User: An asparagine in a loop of shikimate kinase from Planctomycetota lies amid the site where a 63-residue minibinder is modelled. How do the two proteins meet?

Target: MKVVLIGYRASGKTTVGRLLASCLQWPLLDVDRGIESKCGKTIKEIFEQDGEPYYREIESQVVSEMCGQDRHVIAFGGGTIMREQNQVHAQRDALVVYLQADAKELWRRMQLDPDTEKNRPNLSQDGFKEVVEMLAIREPTYIKCANLTLDATKSSEILAQAIIDVIPSSP

Starting binder: NLEEKEEIFAALMKQIRYLAEEAVEAFEKGDEENAEETIDQIIRVSRNARVLLKRMFEERAKQ

Folding the sequences together gives this model.
Amino acid sequence: MKVVLIGYRASGKTTVGRLLASCLQWPLLDVDRGIESKCGKTIKEIFEQDGEPYYREIESQVVSEMCGQDRHVIAFGGGTIMREQNQVHAQRDALVVYLQADAKELWRRMQLDPDTEKNRPNLSQDGFKEVVEMLAIREPTYIKCANLTLDATKSSEILAQAIIDVIPSSP
Amino acid sequence: NLEEKEEIFAALMKQIRYLAEEAVEAFEKGDEENAEETIDQIIRVSRNARVLLKRMFEERAKQ
């Protein structure tokens, strides 16, 4: 069995994933990092140079490989679960956890992320509205695919313990 | 603690109720594959709930 963390950008998937992986003594895999490692360039460069269809194909290959692993914690990118083939891989013999936060909290967290500097001020004036709209599009899929939805505003320790409490493992 | 586990158990039960409604809707639309996949998800969520329920009773017994 494996644990898959899903949710919008800035929901805390990597932070919760690191703590959970440490508690379980399982490896942590991050789909976005796997894509970048496979291509030897950033996700931004992949989109700009190779286009979205190529990115999504590589994403699906990475998901298939990572989700074939037993006793792993896997952090998905915010859009990764949206493709049906990725949903199938994520749900097979797994606990899928949706880390849920409203758009206001996600936007606040995105503003604090150092890697967000590439989002220029003009885009950031409409950035919150974009988060609202994208979350509304994606959240039905997050909810449907998840075994468990957790409040991402809680501490990483509380979230990791909640996940541990619902998986069948040695005491 | 037990209160935290009770909140998680309620969340798992809420998910099962949601999926049950989704399964009925899929059947009514003739979407056989989605209906079967949704039932499989209910089974997985129920296993998570069963694990948690056992731990909740173990904690209650320590009372």

Expert: That asparagine, target N147, meets Q41, V45 and N48 on the binder's second helix. Farther along, binder V51, L52 and R55 lie against the target's I164 to P168 stretch. On the first helix, binder I8 and L12 touch target L148, while binder K5, E7 and E22 form salt bridges with target D165, K154 and K144, respectively. All structures and binding effects here are computed, and only experiments could confirm them. Each mutant is compared with its parent, the best design so far.

User: What do the binder changes Q15E, Y18M, Q41I and R44Q do?

Expert: This mutant ranks far lower. In the parent, binder Q15 and Q41 hydrogen-bond to the target backbone around A146, and binder Y18 rests on target I143 and K144. Isoleucine cannot make glutamine's side-chain hydrogen bonds, which may matter, but the mutant has no reliable placement to inspect.

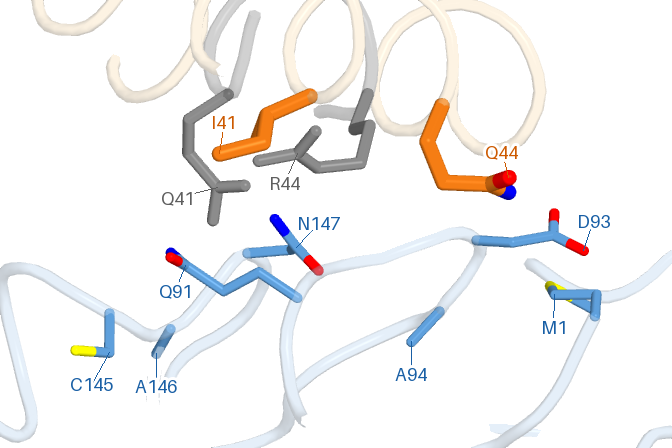
Binder Q41I and R44Q near target Q91, A146 and N147, with old side chains gray, new ones orange and target residues blue. The close-ups each come from a single predicted structure, whose polar contacts are dashed; the description keeps to bonds found in a majority of the models.

User: What about Y18E, E22I, L52F and R55M?

Expert: They are predicted to weaken binding greatly, leaving the binder's position uncertain. The changes remove binder E22's charge beside target K144 and the binder R55 group that hydrogen-bonds to the backbone of target I164, D165 and I167. Either could contribute, as could the other changes.

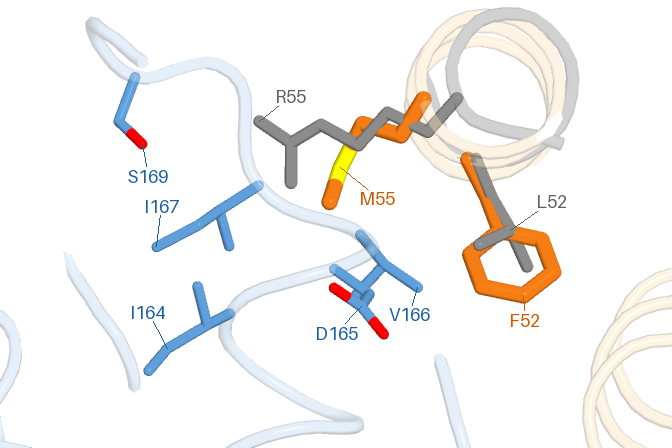
Binder R55M and L52F, overlaid on the parent's pose near target I164, D165, V166 and I167.

User: And R55W alone?

Expert: It brings a large predicted loss, with no dependable placement. Binder R55 donates hydrogen bonds in several directions, which suits the backbone carbonyls of target I164, D165 and I167, where a helix ends. A rigid tryptophan probably cannot reproduce that arrangement.

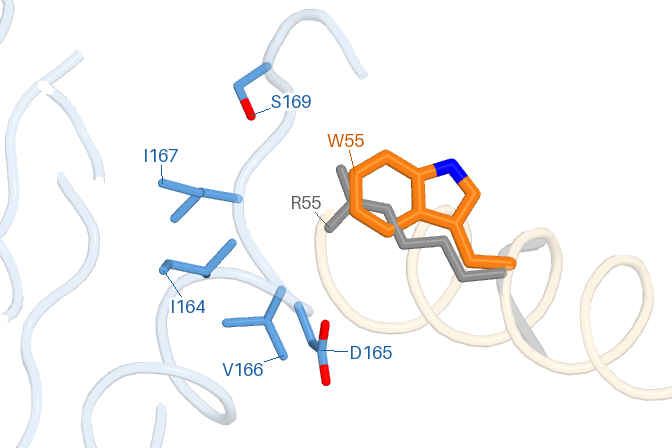
Binder R55W, overlaid on the parent's pose beside target I164, D165 and I167.

User: How do K5R, L12W, T38E and R44L fare?

Expert: The mutant is predicted to bind far worse. Binder K5 originally pairs with target D165, and binder L12 sits against target L148. Tryptophan might crowd that spot, but without a trustworthy complex the cause stays open.

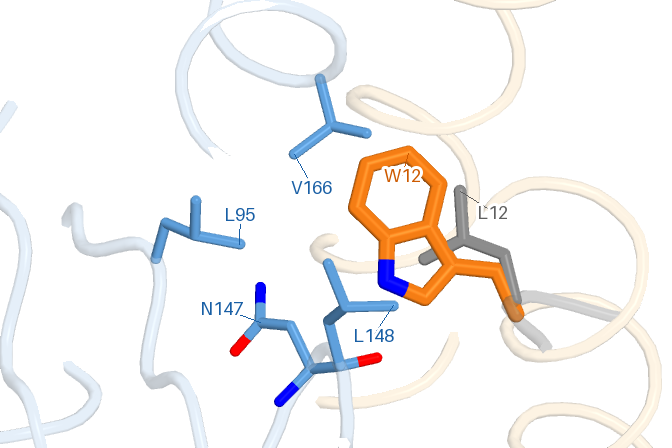
Binder L12W, overlaid on the parent's pose near target L95, N147, L148 and V166.

User: What happens with I8F and R44K?

Expert: They are expected to reduce affinity sharply. Binder F8 keeps isoleucine's contacts with target L148 and A162 and adds L150 and V166, while binder K44 bonds to the backbone of target K144. However, the binder shifts, separating its E7 from target K154 and its L12 from target L148. Local additions may come at the expense of the overall fit.

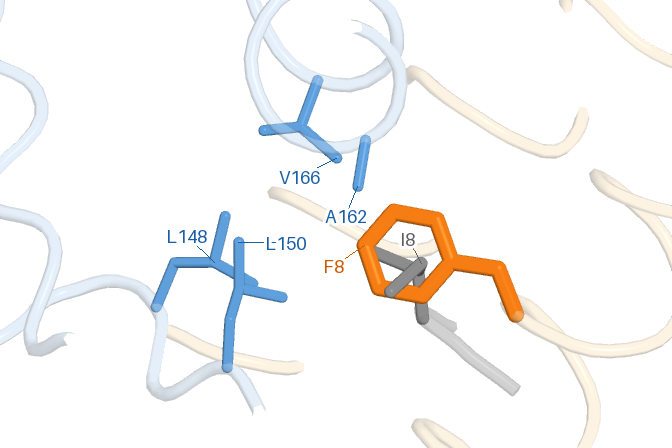
Binder I8F with target L148, L150, A162 and V166.

User: How about K5V, E7Q, Y18Q and L52I?

Expert: This combination ranks far lower and yields no convincing binding arrangement. It removes the first-helix charges that pair with target D165 and K154, along with the ring against target I143. Lost electrostatic attraction is plausible, though no change is isolated.

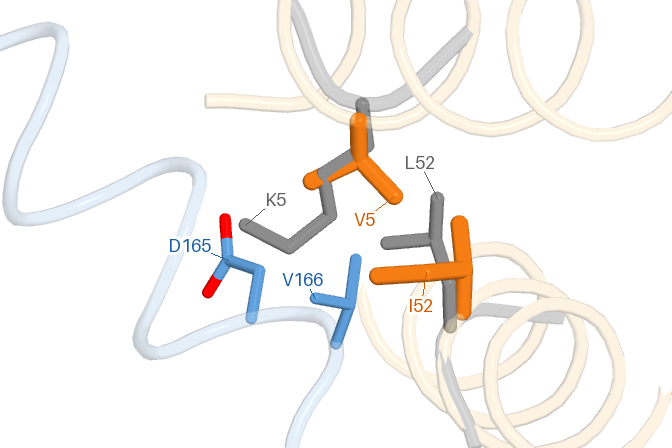
Binder L52I and K5V, overlaid on the parent's pose by target D165 and V166.

User: What does N34H do?

Expert: It is predicted to weaken binding. Binder N34, early in the second helix, hydrogen-bonds to target K144, whereas histidine only grazes it. The ring presumably presents its acceptor less favorably to the lysine.

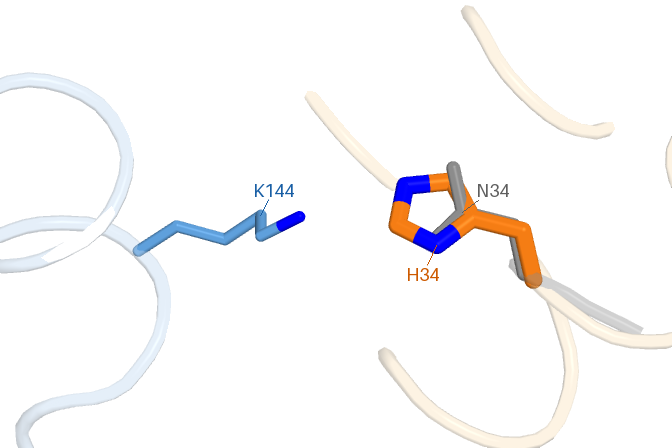
Binder N34H beside target K144.

User: And N48F?

Expert: N48F is expected to enhance affinity, and this mutant becomes the parent. Binder N48 hydrogen-bonds to target N147 and the V166 backbone. Phenylalanine instead nestles among target M1, A94, L95, N147, V166 and P168. That patch is largely nonpolar, so covering it with a broad ring likely outweighs the lost bonds. Binder T38 and Q41 also gain hydrogen bonds to target K144.

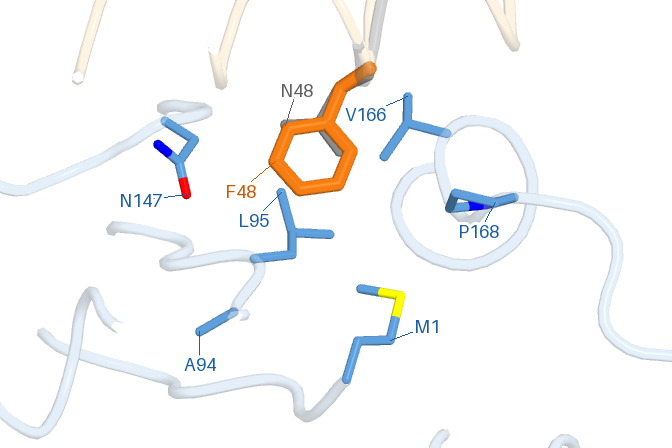
Binder N48F with target M1, A94, L95, N147, V166 and P168.

User: What comes of E4L and E33K?

Expert: Predicted binding is essentially unchanged, so the parent stays. Neither glutamate has a lasting target contact. Binder L4 now touches target Q161 and binder K33 brushes target E84, while binder T38 loses its bond to target K144.

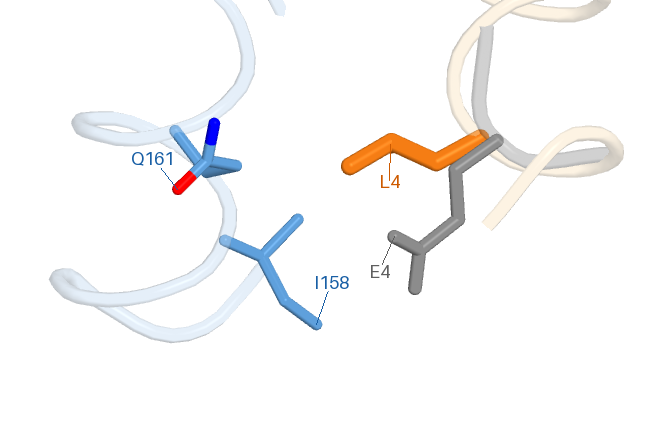
Binder E4L near target I158 and Q161.

User: And E33K by itself?

Expert: It ranks about level and is not kept. A positive charge might seem suited to nearby target E84, yet binder K33 finds no stable partner. Binder T38 again releases target K144, and binder F48 slips off target A94.

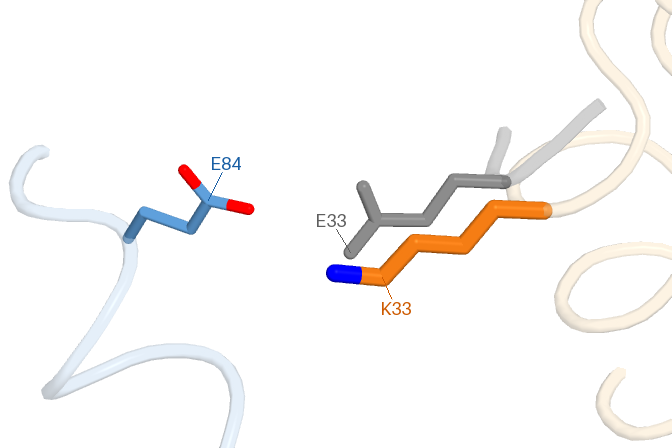
Binder E33K near target E84.

User: What is the effect of V45A with F48L?

Expert: The pair gives a large predicted loss. In the parent, binder V45 rests on target N147 and binder F48 covers the patch around target L95 and V166. Both replacements are smaller and may leave this surface poorly filled, although the mutant's position is too uncertain to show that or to apportion the loss.

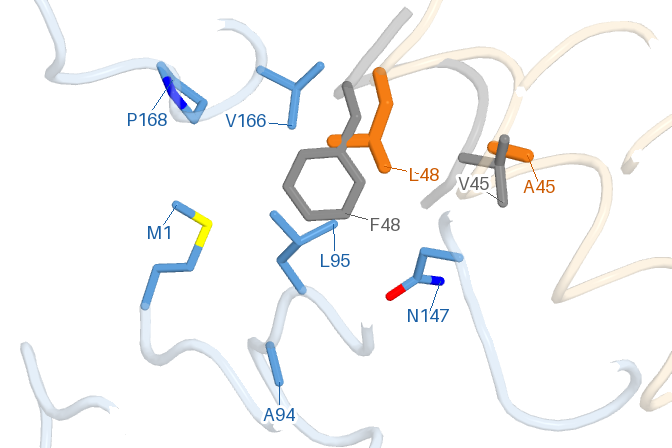
Binder F48L and V45A near target M1, L95, N147 and V166.

User: What if E33K comes with N34D, E37R and R47F?

Expert: That mutant is predicted to bind better, and all four changes carry forward. Binder K33 and R37, at previously unengaged positions, form salt bridges with target E84, and R37 also bonds to target Q87. Binder D34 turns the hydrogen bond with target K144 into a salt bridge, while binder F47 gains a contact with target P168. Charge matching and nonpolar coverage may both help, but their shares cannot be separated.

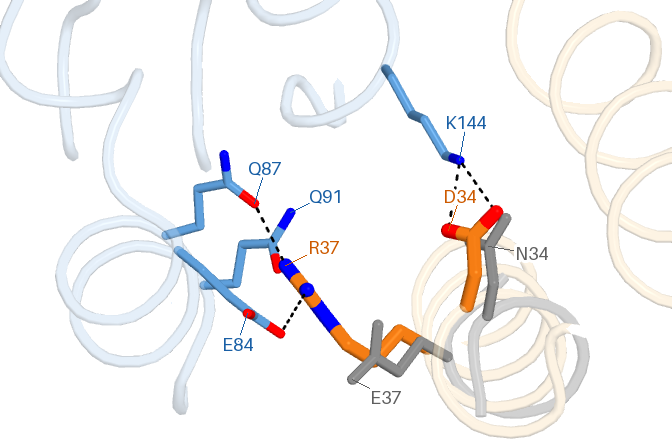
Binder E37R and N34D with target E84, Q87, Q91 and K144.

User: How do E3P, R37M, Q41N and R44T compare?

Expert: They leave predicted affinity about where it is, and the parent is retained. Binder M37 gives up arginine's links to target E84 and Q87. Binder N41 trades glutamine's contacts with target Q91 and C145 for hydrogen bonds to target N147 and the K144 backbone. Binder positions 3 and 44 have little contact either way. The new bonds might offset the lost ones, so the salt bridge from binder R37 seems dispensable in this combination.

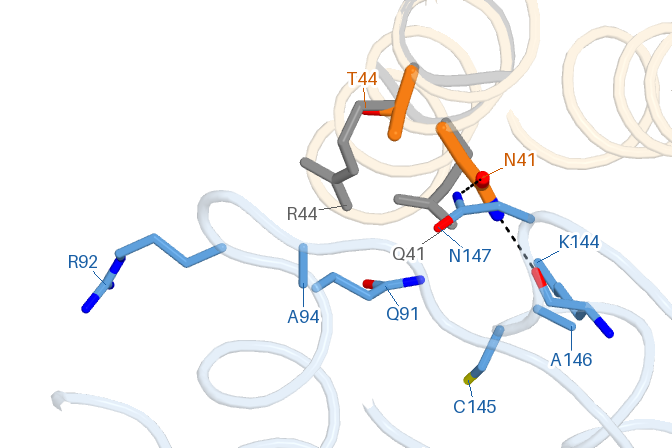
Binder Q41N and R44T near target Q91, A94, K144 and N147.

User: What about I8T and V45T?

Expert: Together they are predicted to strengthen binding, making this mutant the new parent. Threonine has roughly valine's shape but carries a hydroxyl, so binder T45 still rests on target N147 and now hydrogen-bonds to it too. Binder T8 keeps touching target L148 but lets go of A162, and binder Q15 settles against target A146 and N147. The added bond is a plausible source of the gain, though neither change appears alone.

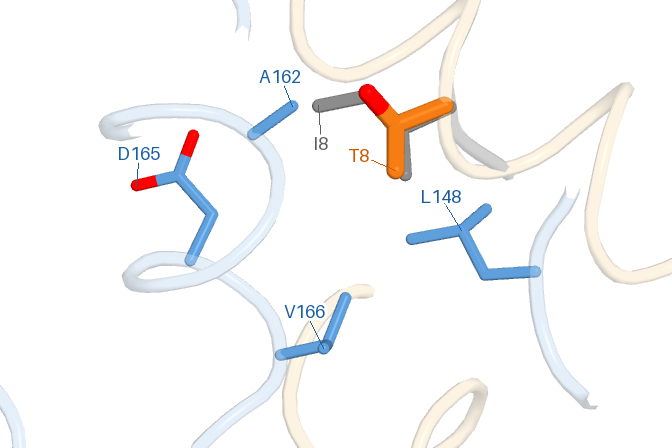
Binder I8T near target L148, A162, D165 and V166.

User: And R37S with T45H?

Expert: This mutant ranks far lower. The short binder S37 loses arginine's contacts with target E84, Q87, V88 and Q91. Binder H45 bonds to the backbone of target A146 and N147, but binder Q15 no longer nestles against those residues, and binder Y18 leaves target K144. Since an earlier mutant tolerates losing binder R37, the bulkier histidine may well share the blame by disturbing the first helix's fit.

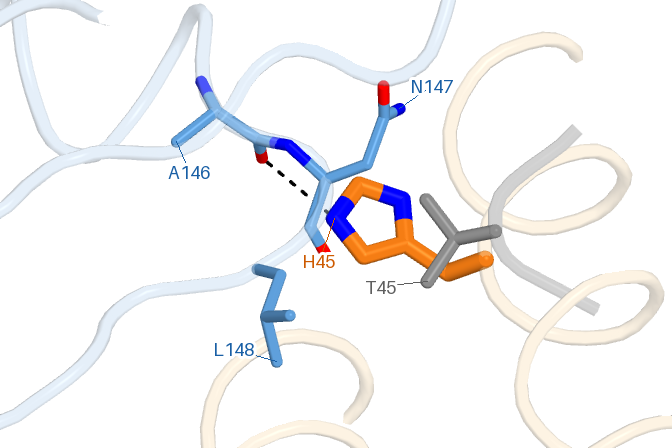
Binder T45H beside target A146, N147 and L148.

User: What do Q41H, F47D, V51M and R55I do?

Expert: They are expected to reduce affinity. Binder H41 makes more hydrogen bonds than glutamine does, reaching target K144 through N147. Meanwhile, binder D47 loses the ring's contact with target P168, binder M51 loses valine's contact with target V166, and binder I55 merely skims target D165. Losing arginine's backbone bonds there is a likely contributor, consistent with R55W.

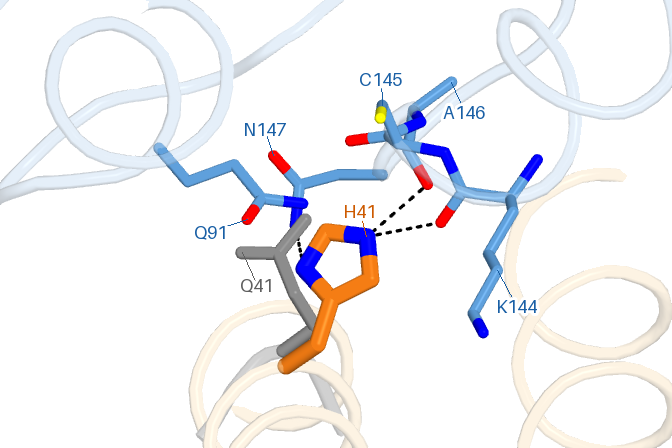
Binder Q41H with target Q91, K144, C145, A146 and N147.

User: How does the mutant with L12F, R44E, F48V and V51T fare?

Expert: It is predicted to bind much worse. Binder V48 hardly reaches the patch that phenylalanine covers, and binder E44 replaces a bond to the target Q91 backbone with a negative charge close to target D93. Binder T51 and F47 both lose target P168. Binder F12 adds contacts with target N147 and V166, but these apparently cannot make up for poorer coverage and possible repulsion.

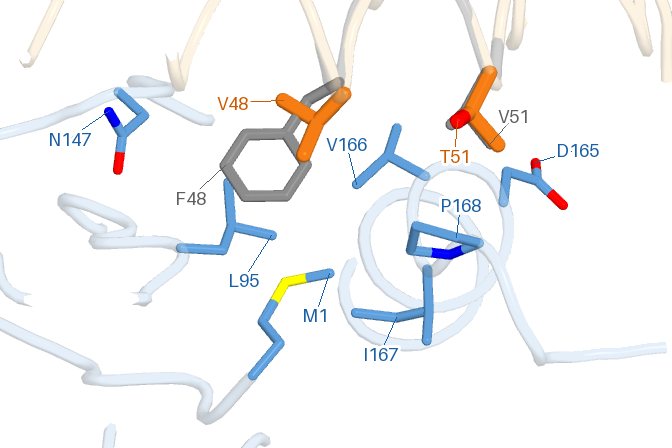
Binder F48V and V51T near target M1, L95, V166 and P168.

User: And F48R alone?

Expert: F48R brings a predicted loss. Binder R48 still lies along target L95 and V166 and bonds to the V166 backbone, but it drops the ring's contacts with target M1, A94 and N147. As with the original asparagine, a hydrogen bond here seems worth less than broad nonpolar coverage.

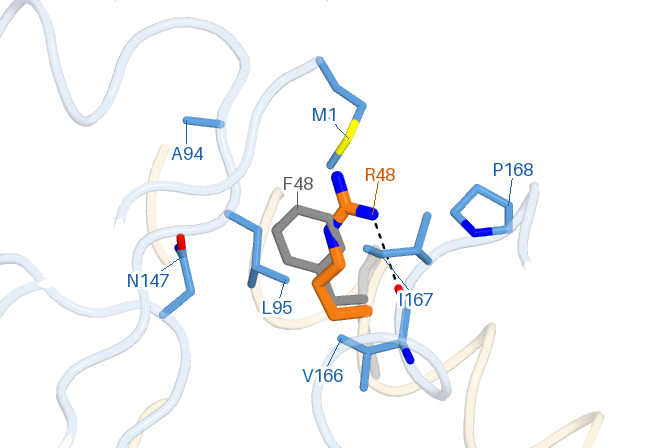
Binder F48R with target M1, A94, L95, N147 and V166.

User: Which design ranks highest overall?

Expert: It is the one carrying I8T, E33K, N34D, E37R, V45T, R47F and N48F. It ranks far higher than the start, and its interface is predicted with confidence.

Final binder: NLEEKEETFAALMKQIRYLAEEAVEAFEKGDEKDAERTIDQIIRTSFFARVLLKRMFEERAKQ

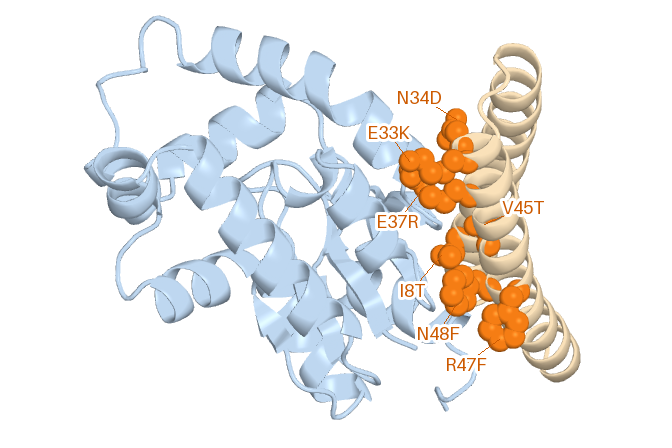
The whole final complex, with the target pale blue, the binder pale orange and the side chains that differ from the start as orange spheres.

User: What does this target want from a binder?

Expert: The predictions most clearly favor two binder residues, each supported by single changes: phenylalanine at 48, covering the nonpolar patch around target L95 and V166, and arginine at 55, bonding to the backbone where the target helix ends. Between and beside them, nonpolar binder F47, V51 and L52 cover target V166 and P168.

Around target N147, they favor hydrogen-bonding side chains at binder 15 and 41 and a compact threonine at 45. Binder T8 and L12 rest on target L148, and binder Y18 on target I143. Complementary charges surround this core: binder K5 with target D165, binder E7 with target K154, binder E22 and D34 with target K144, and binder R37 with target E84. These preferences rest mostly on combined changes and are less certain, and binder K33 has no lasting contact in the final complex.

The predictions disfavor smaller or polar side chains at binder 48, replacing binder R55, and histidine at 34. More tentatively, they argue against bulky rings at binder 8, 12 and 45 and an acid at 44, near target D93.